Substitutions in a minibinder against a DUF1415 domain-containing protein

The target, a DUF1415 domain-containing protein from Pseudomonadota: MKKNSEKTYSEAEVISFSRQWVETIVVGLNLCPFASPVVRKNTLRYAVSESENVEALEKAFLNELNLIQEADEKEIATTLLIMPRAVADLYDYLDLLAHFERLLAKTGLSGIFQLASFHPAYLFAGVDADDLSHWTNRSPFPMVHIIREGQMSRVLMHYENPEEIPERNIKLLRELGREGLVARFPPFAEFID

The starting 84-residue minibinder: MSDREQLHEQIMEWFDRLYAYLEWEFRKDPRRKPEEFFDYLREKLRREAMTYADYVGRPNFDLSDEELREVAERAVRDYMRRFD

The two are predicted to dock like this:
């Protein structure tokens, strides 16, 4: 975490680390029912904003909303907006996320898109800080996942037991442990101490 | 059982299967307060009921667009009464 905020990664490096995380953790552990088909069909857009400025991040977010609205679902099913140089503090990130939610409402896009949160220091409310379940949402960089509401609903309708997803994910992460996570995505060694 | 009653039952069963997932999604944001959950749930269920009516209801039942909407809205009201 500290090392990511202190280093400058090229856009290509940011995308490479993020793609590796998605493929080895999110898809590899089947943490998100939406992720596997999107990755397999190559319809996940990785968008990087290297800005440190909140106003510029807002513009980047609005631009990505325009792009996904205009794109066919077969071209851009979903977008991962990656912010490697900003909001390293979790609560600054959550404030930005709340601002993005308000922009969705203001533009009339609430209910068409939803946002999922990912952050290197992610914490579920009311869960012990050492609990491994937080790793369902810990990513190499701060990210916002822009998801089409209708597409998510359809994926869940075809999922055999959607009610079991949360418990299944938590149990898996606890069984893998820190060593299992690092074995699958070695860059996590920088975060796990 | 009428088409409306069958679709209503299917939507209520779908809500039961979604509940744990929606509660999980709500808890992901540590700034959300517990008292906000039922407003959140109501809005999510309204959208999910319409999606279900469009993708499952329309192809499988002889119901007009107005009837599909009425069944979806009733399902939300009936489900939310569980929490009164």
């Amino acid at each position: 975490m500290k090392k990511n905020s202190e280093k400058t990664y090229s856009e290509a490096e940011v995308i490479s680390f993020s793609r590796q995380w998605v493929e080895t953790i999110v898809v590899g552990l089947n943490l998100c029912p939406f992720a596997s088909p999107v990755v397999r069909k190559n319809t996940l857009r990785y968008a990087v904003s290297e800005s440190e400025n909140v106003e510029a991040l807002e513009k980047a977010f609005l631009n990505e909303l325009n792009l996904i609205q205009e794109a066919d679902e077969k071209e851009i099913a979903t977008t991962l907006l990656i912010m490697p140089r900003a909001v390293a503090d979790l609560y600054d990130y959550l404030d930005l996320l709340a601002h993005f939610e308000r922009l969705l409402a203001k533009t009339g896009l609430s209910g068409i898109f939803q946002l999922a949160s990912f952050h290197p220091a992610y914490l579920f409310a009311g869960v012990d800080a050492d609990d491994l379940s937080h790793w369902t949402n810990r990513s190499p960089f701060p990210m916002v996942h822009i998801i089409r509401e209708g597409q998510m609903s359809r994926v869940l309708m075809h999922y055999e037991n959607p009610e079991e997803i949360p418990e299944r994910n938590i149990k898996l992460l606890r069984e893998l442990g820190r060593e299992g996570l690092v074995a699958r995505f070695p860059p996590f060694a920088e975060f796990i101490d | 059982m009428s088409d409306r009653e069958q679709l209503h039952e299917q939507i209520m069963e779908w809500f039961d299967r979604l509940y744990a997932y929606l509660e999980w999604e709500f808890r992901k944001d540590p700034r959300r307060k517990p008292e906000e959950f039922f407003d959140y749930l109501r809005e999510k269920l309204r959208r999910e009921a319409m999606t279900y009516a469009d993708y499952v209801g329309r192809p499988n039942f002889d119901l007009s667009d107005e009837e599909l909407r009425e069944v979806a809205e009733r399902a939300v009201r009936d489900y939310m009464r569980r929490f009164d």

The binder's first helix lay across the target's Leu156, Met157, Pro162 to Pro166, and Phe124. The following loop reached target Leu94, and the second helix faced Gly111 and Glu149 to Met157. All structures and binding effects here were computed, not measured. Each round began from the best design so far, the parent sequence.

Round 1. Threonine 51 to glutamine replaced a second-helix residue resting against target Ser153 and Met157. The variant's affinity was estimated to be higher than the starting design's. Gln51 kept only Ser153, but the binder's Arg47 gained contact with target Ser110 and a salt bridge to Glu149, so the benefit may have been indirect. This became the parent sequence.

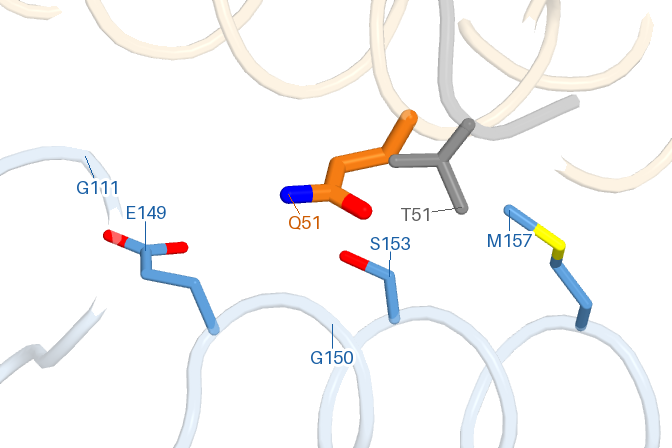
Threonine 51 to glutamine near target Ser153 and Met157, with the old side chain gray, the new one orange and target residues blue. Here and below, any dashes link polar atoms that lie close in one sampled model; the text follows the consensus of the predictions, so the two can differ.

Round 2. Lysine 28 to aspartate changed a first-helix residue that lay against target Phe124 and hydrogen-bonded to Asn137. Versus the parent sequence, it was predicted to bind far worse. Only a backbone hydrogen bond to target Tyr122 survived, probably because the short acid could not reach the other partners.

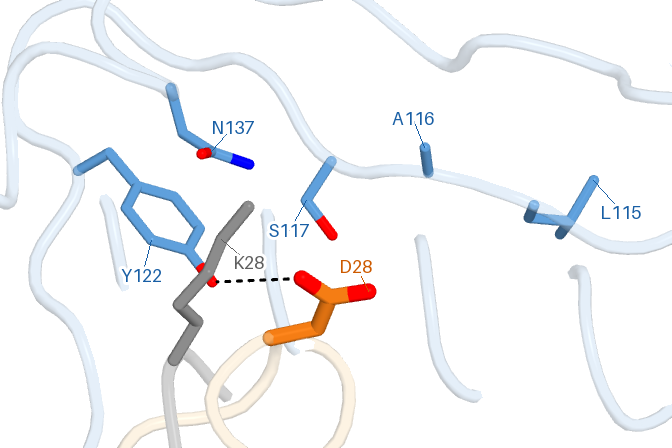
Lysine 28 to aspartate near target Tyr122 and Asn137, with the old binder laid onto the new pose.

Round 3. Arginine 47 to asparagine removed a second-helix side chain that bonded to target Ser110's backbone and paired with Glu149. The substitution made no appreciable difference to modelled binding. Asn47 hydrogen-bonded to Glu149, which may have compensated. The parent sequence stayed.

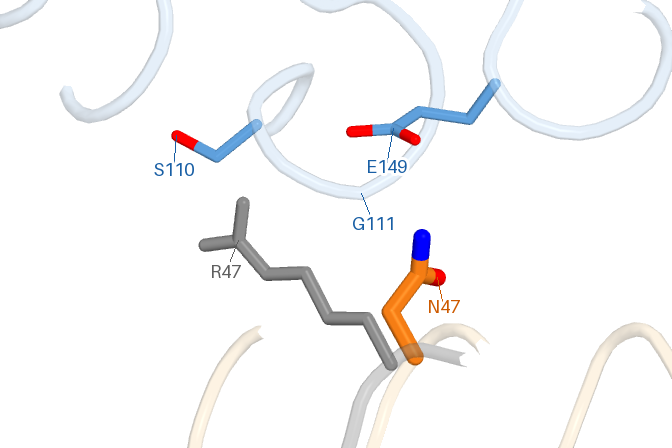
Arginine 47 to asparagine beside target Ser110 and Glu149.

Round 4. Arginine 17 to alanine, tyrosine 21 to aspartate, glutamine 51 to tyrosine and tyrosine 55 to phenylalanine came together. The old residues touched target Tyr159, Pro162 and Glu163; Leu156; Ser153; and Arg154 and Met157, respectively. Estimated affinity fell far below the parent sequence's. No reliable bound arrangement emerged. Placing an acid against hydrophobic Leu156 was one possible cause.

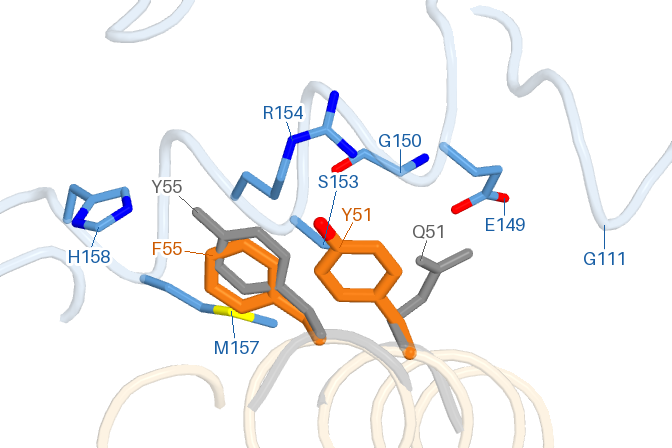
Glutamine 51 to tyrosine and tyrosine 55 to phenylalanine near target Ser153 and Met157, with the variant laid onto the earlier pose.

Round 5. Alanine 20 to glutamine and arginine 31 to glutamate altered contacts with target Glu163 and Leu94. Lysine 44 to arginine, grazing Gln114 and Glu149, and arginine 47 to lysine, at Ser110 and Glu149, accompanied them. The set was predicted to bind far worse than the parent sequence. Lys47 kept both polar links, while Gln20 and Arg44 made only glancing contact. Glu31 sat near target Asp95, suggesting repulsion as a contributor.

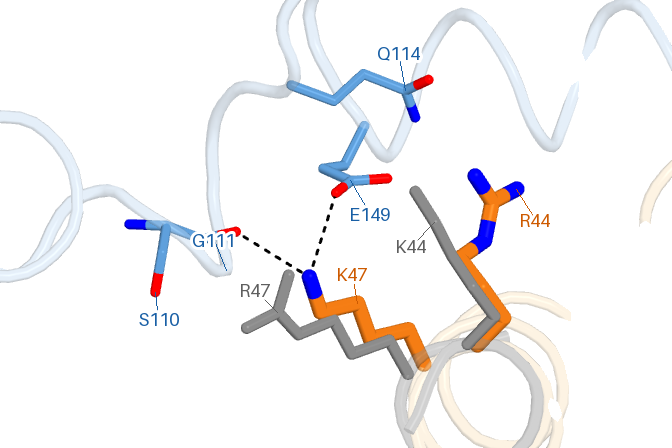
Arginine 47 to lysine and lysine 44 to arginine near target Ser110, Gln114 and Glu149.

Round 6. Lysine 28 to asparagine put a neutral amide at the position touching target Tyr122, Phe124 and Asn137. It made the binder's modelled binding much weaker. Asn28 retained Tyr122 and Phe124 but lost Asn137. Aspartate's negative charge was therefore unlikely to be the whole problem earlier; lysine's reach or positive charge seemed to matter.

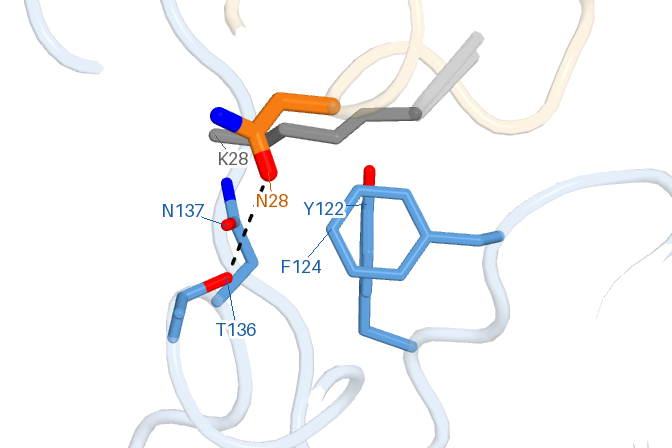
Lysine 28 to asparagine beside target Phe124 and Asn137.

Round 7. Glutamine 51 to aspartate changed the residue against target Ser153. Affinity was estimated to be lower than the parent sequence's. Asp51 gained a hydrogen bond to Ser153 but approached target Glu149, and the binder's Arg47 no longer nestled against Ser110. Repulsion between the acids probably outweighed the new bond.

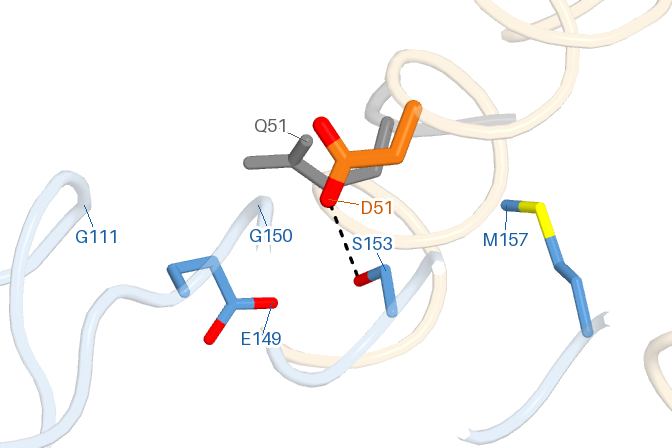
Glutamine 51 to aspartate near target Glu149 and Ser153.

Round 8. Arginine 17 to lysine altered a first-helix residue that touched target Pro162 and bonded to the backbones of Tyr159 and Glu163. The variant and the parent sequence were predicted to bind about equally well. Lys17 kept only the backbone-to-backbone bond with Glu163, suggesting that arginine's other contacts were dispensable. It was not adopted.

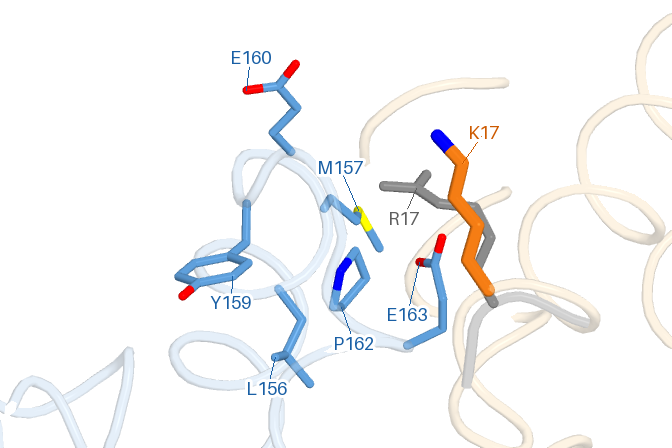
Arginine 17 to lysine near target Tyr159, Pro162 and Glu163.

Round 9. Arginine 17 to proline changed the same residue beside target Tyr159, Pro162 and Glu163. This weakened predicted binding. Pro17 touched Pro162 and Glu163 without hydrogen-bonding, while the binder's Trp14 lost target Leu156 and its Trp24 lost Thr136. Proline, lacking a backbone amide hydrogen, may have distorted the helix.

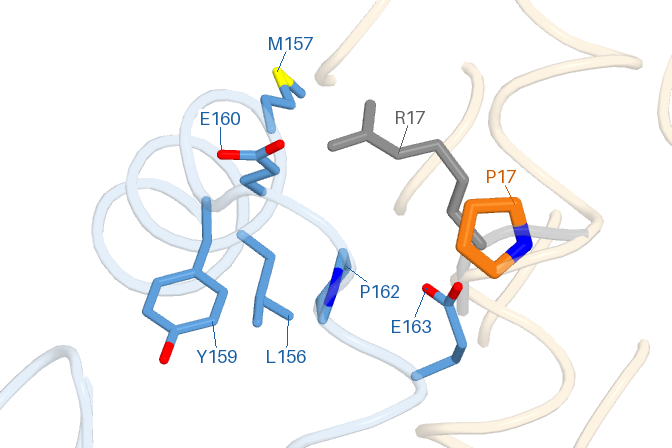
Arginine 17 to proline near target Pro162 and Glu163.

Round 10. Tryptophan 14 to valine, alanine 20 to glycine, lysine 28 to arginine and glutamate 48 to serine were combined. The old residues met target Leu156 and Met157; Glu163; Tyr122, Phe124 and Asn137; and Ser153, respectively. Estimated affinity was far lower than the parent sequence's. The complex could not be placed with confidence. Lost hydrophobic bulk and a helix-loosening glycine were possible causes, neither tested alone.

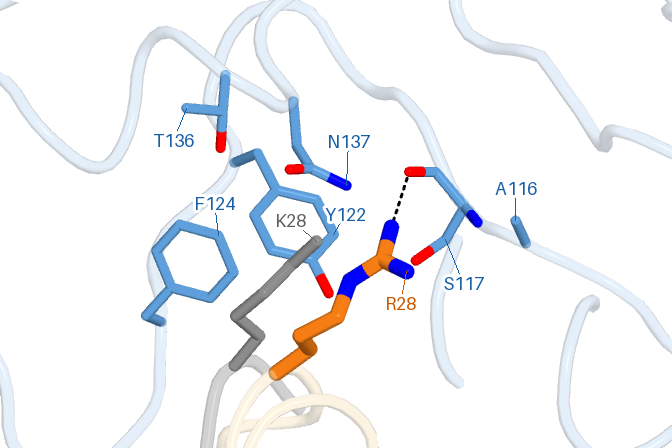
Lysine 28 to arginine near target Tyr122, Phe124 and Asn137.

Round 11. Tyrosine 55 to methionine replaced a second-helix ring lying against target Arg154 and Met157. Versus the parent sequence, it was expected to bind worse. Met55 kept both partners, so the contacts did not explain the loss. A flat, rigid ring may simply have fitted better.

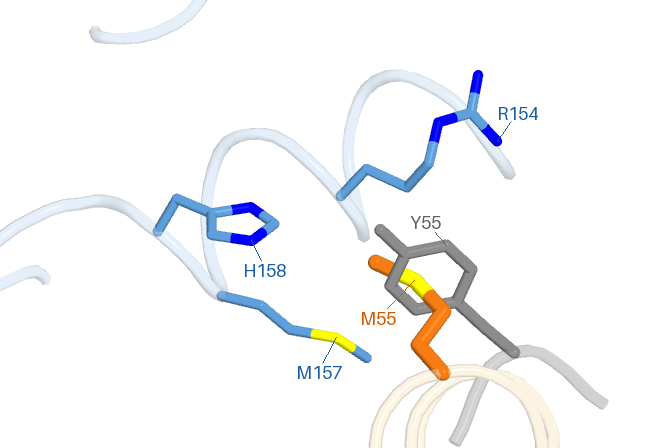
Tyrosine 55 to methionine beside target Arg154 and Met157.

Round 12. Arginine 27 to alanine and arginine 47 to alanine shortened residues that grazed target Phe124 and Ala125, and bonded to Ser110 and Glu149, respectively. Glutamate 48 to leucine, near Glu149 and Ser153, and tyrosine 55 to aspartate, on Arg154 and Met157, joined them. Together they weakened modelled binding. Leu48 rested on Ser153 and Leu156, but Ala47 lost its polar links and Asp55 kept only Met157. Those losses may have masked any gain from removing the acid at 48.

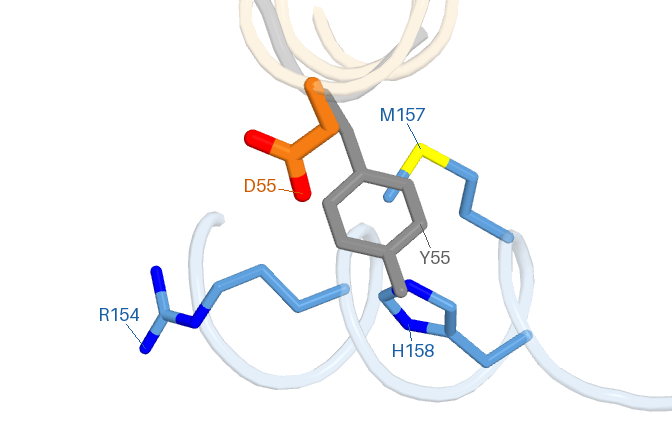
Tyrosine 55 to aspartate near target Arg154 and Met157, with the old binder laid onto the new pose.

Round 13. Arginine 17 to glycine, tryptophan 24 to tyrosine, phenylalanine 38 to leucine and glutamate 48 to threonine came together. The binder's Arg17 had met target Tyr159, Pro162 and Glu163, its Trp24 had covered Thr136, Pro166 and Ile170, and its Glu48 had bonded to Ser153; Phe38 had no lasting partner. Estimated affinity was below the parent sequence's. Thr48 kept its bond. Tyr24 bonded to Asn169 but covered only Pro166, and Gly17 kept only its backbone bond, so reduced packing may have contributed.

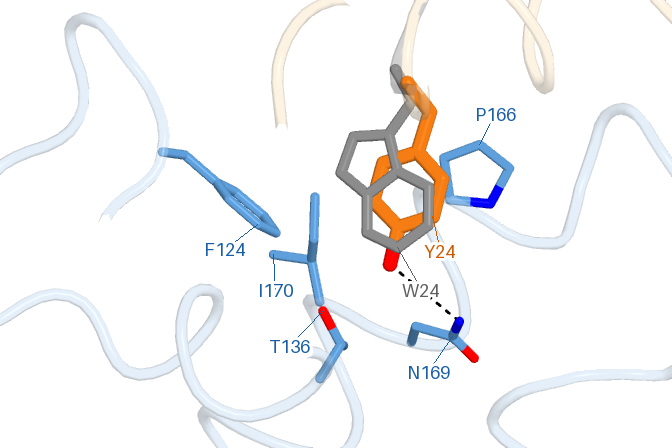
Tryptophan 24 to tyrosine near target Pro166, Asn169 and Ile170.

Round 14. Alanine 20 to phenylalanine, at target Glu163, and lysine 28 to tyrosine, at Tyr122, Phe124 and Asn137, joined two loop substitutions beside Leu94: proline 30 to leucine and arginine 31 to phenylalanine. The variant was predicted to bind far worse than the parent sequence. Tyr28 and Leu30 touched more target residues, yet the Asn137 hydrogen bond vanished, Phe31 only brushed Leu94, and the binder's Arg47 lost Ser110. Extra bulk apparently could not replace those interactions.

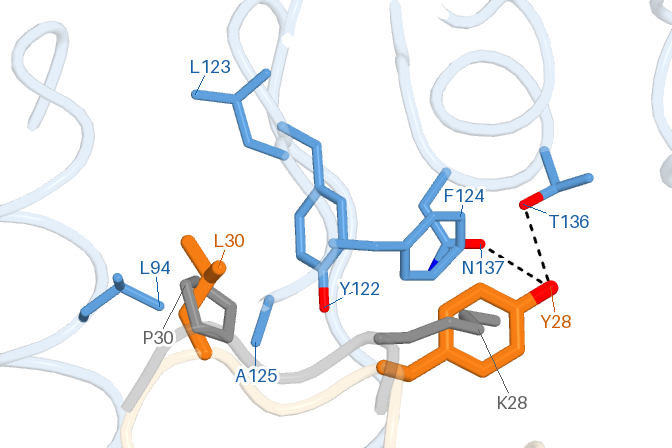
Lysine 28 to tyrosine and proline 30 to leucine near target Leu94, Phe124 and Asn137.

Round 15. Tyrosine 55 to arginine exchanged the ring on target Arg154 and Met157 for a positive charge. It made modelled binding worse. Arg55 lost that packing and sat close to Arg154, probably repelling it. The binder's Arg47 also lost its links to target Glu149 and the Ser110 backbone.

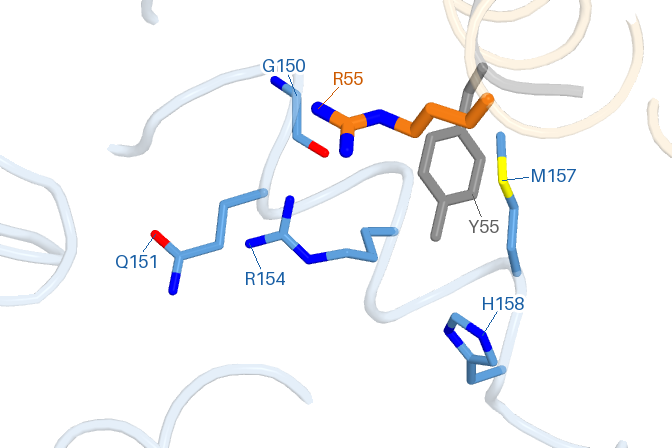
Tyrosine 55 to arginine near target Arg154 and Met157.

Round 16. Arginine 17 to histidine, arginine 31 to tyrosine, lysine 44 to alanine and arginine 47 to glutamine replaced four basic residues. These had met target Tyr159, Pro162 and Glu163; Leu94; Gln114 and Glu149, faintly; and Ser110 and Glu149, respectively. Estimated affinity was far below the parent sequence's. His17 added a bond to Glu163 and Tyr31 reached target Tyr91, but Ala44 and Gln47 contributed little contact. Shedding so much positive charge near an acidic surface may have hurt.

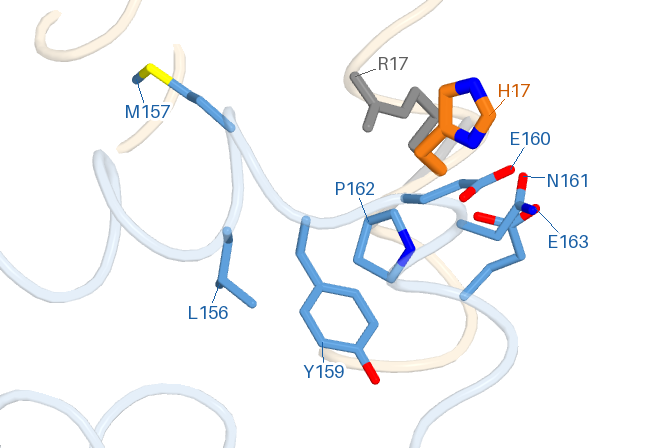
Arginine 17 to histidine near target Pro162 and Glu163.

Round 17. Tryptophan 14 to tyrosine, on target Leu156 and Met157, and proline 30 to serine, on Leu94 and Ala125, came with glutamate 9 to aspartate and tyrosine 79 to phenylalanine, both lacking lasting partners. Versus the parent sequence, the set was predicted to bind worse. Tyr14 lost Leu156, and Ser30 traded its packing for a backbone bond to target Tyr122. Reduced hydrophobic contact was a plausible cause.

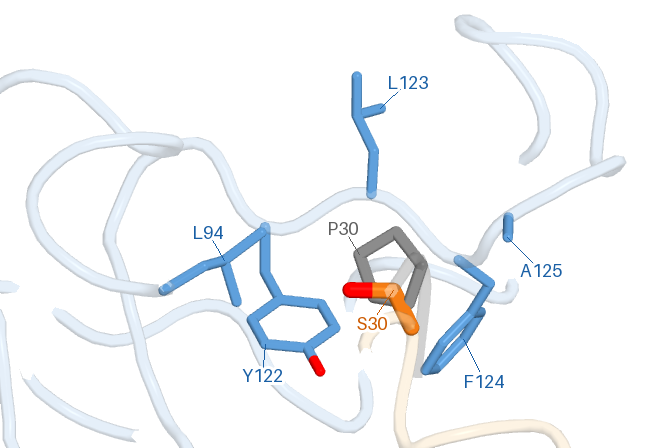
Proline 30 to serine near target Leu94, Tyr122 and Ala125.

Round 18. Tryptophan 14 to phenylalanine, arginine 17 to lysine, alanine 20 to asparagine and tyrosine 21 to leucine all fell on the first helix. The old residues touched target Leu156 and Met157; Tyr159, Pro162 and Glu163; Glu163; and Leu156, respectively. The substitutions improved predicted binding and were carried forward. Phe14 kept both partners, Asn20 bonded to Glu163's backbone, and Leu21 contacted Leu156, Pro162, Ile165 and Pro166. The binder's Leu18 also met Leu156. Closer hydrophobic fit probably helped, though only Lys17 had been tried alone, with little effect.

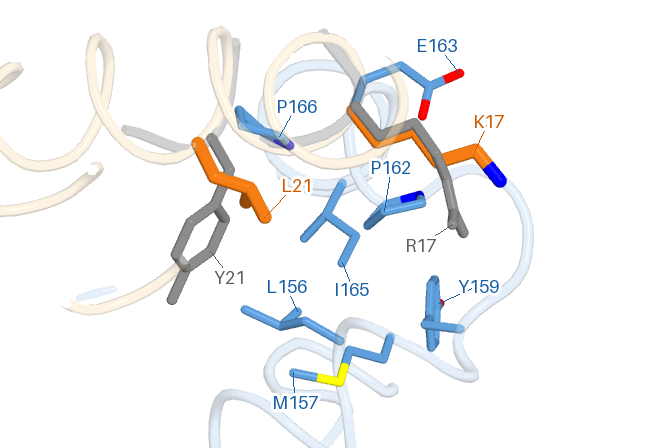
Tyrosine 21 to leucine and arginine 17 to lysine near target Leu156, Pro162 and Ile165.

The best design combined the substitutions of rounds 1 and 18. Its interface was modelled with confidence, and it was predicted to bind far better than the starting design.

The final sequence: MSDREQLHEQIMEFFDKLYNLLEWEFRKDPRRKPEEFFDYLREKLRREAMQYADYVGRPNFDLSDEELREVAERAVRDYMRRFD

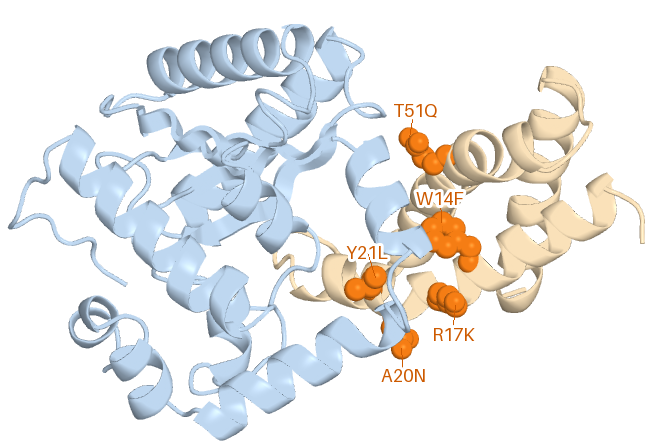
The final complex, with the target pale blue, the binder pale orange and side chains that differ from the start as orange spheres.

The predictions favored a hydrophobic first-helix face, with binder Phe14, Leu18 and Leu21 around target Leu156, and Trp24 over Phe124, Pro166 and Ile170. Asn20 supplied a polar link to Glu163. That arrangement was supported as a group, as were the binder's Pro30 and Arg31 beside target Leu94.

Single substitutions gave firmer guidance. The predictions favored lysine at binder position 28, reaching target Asn137; glutamine at 51, against Ser153; and tyrosine at 55, against Arg154 and Met157. Position 17 accepted arginine or lysine, and 47 accepted arginine or asparagine. They disfavored short side chains at 28, proline at 17, an acid at 51 near target Glu149, and methionine or arginine at 55.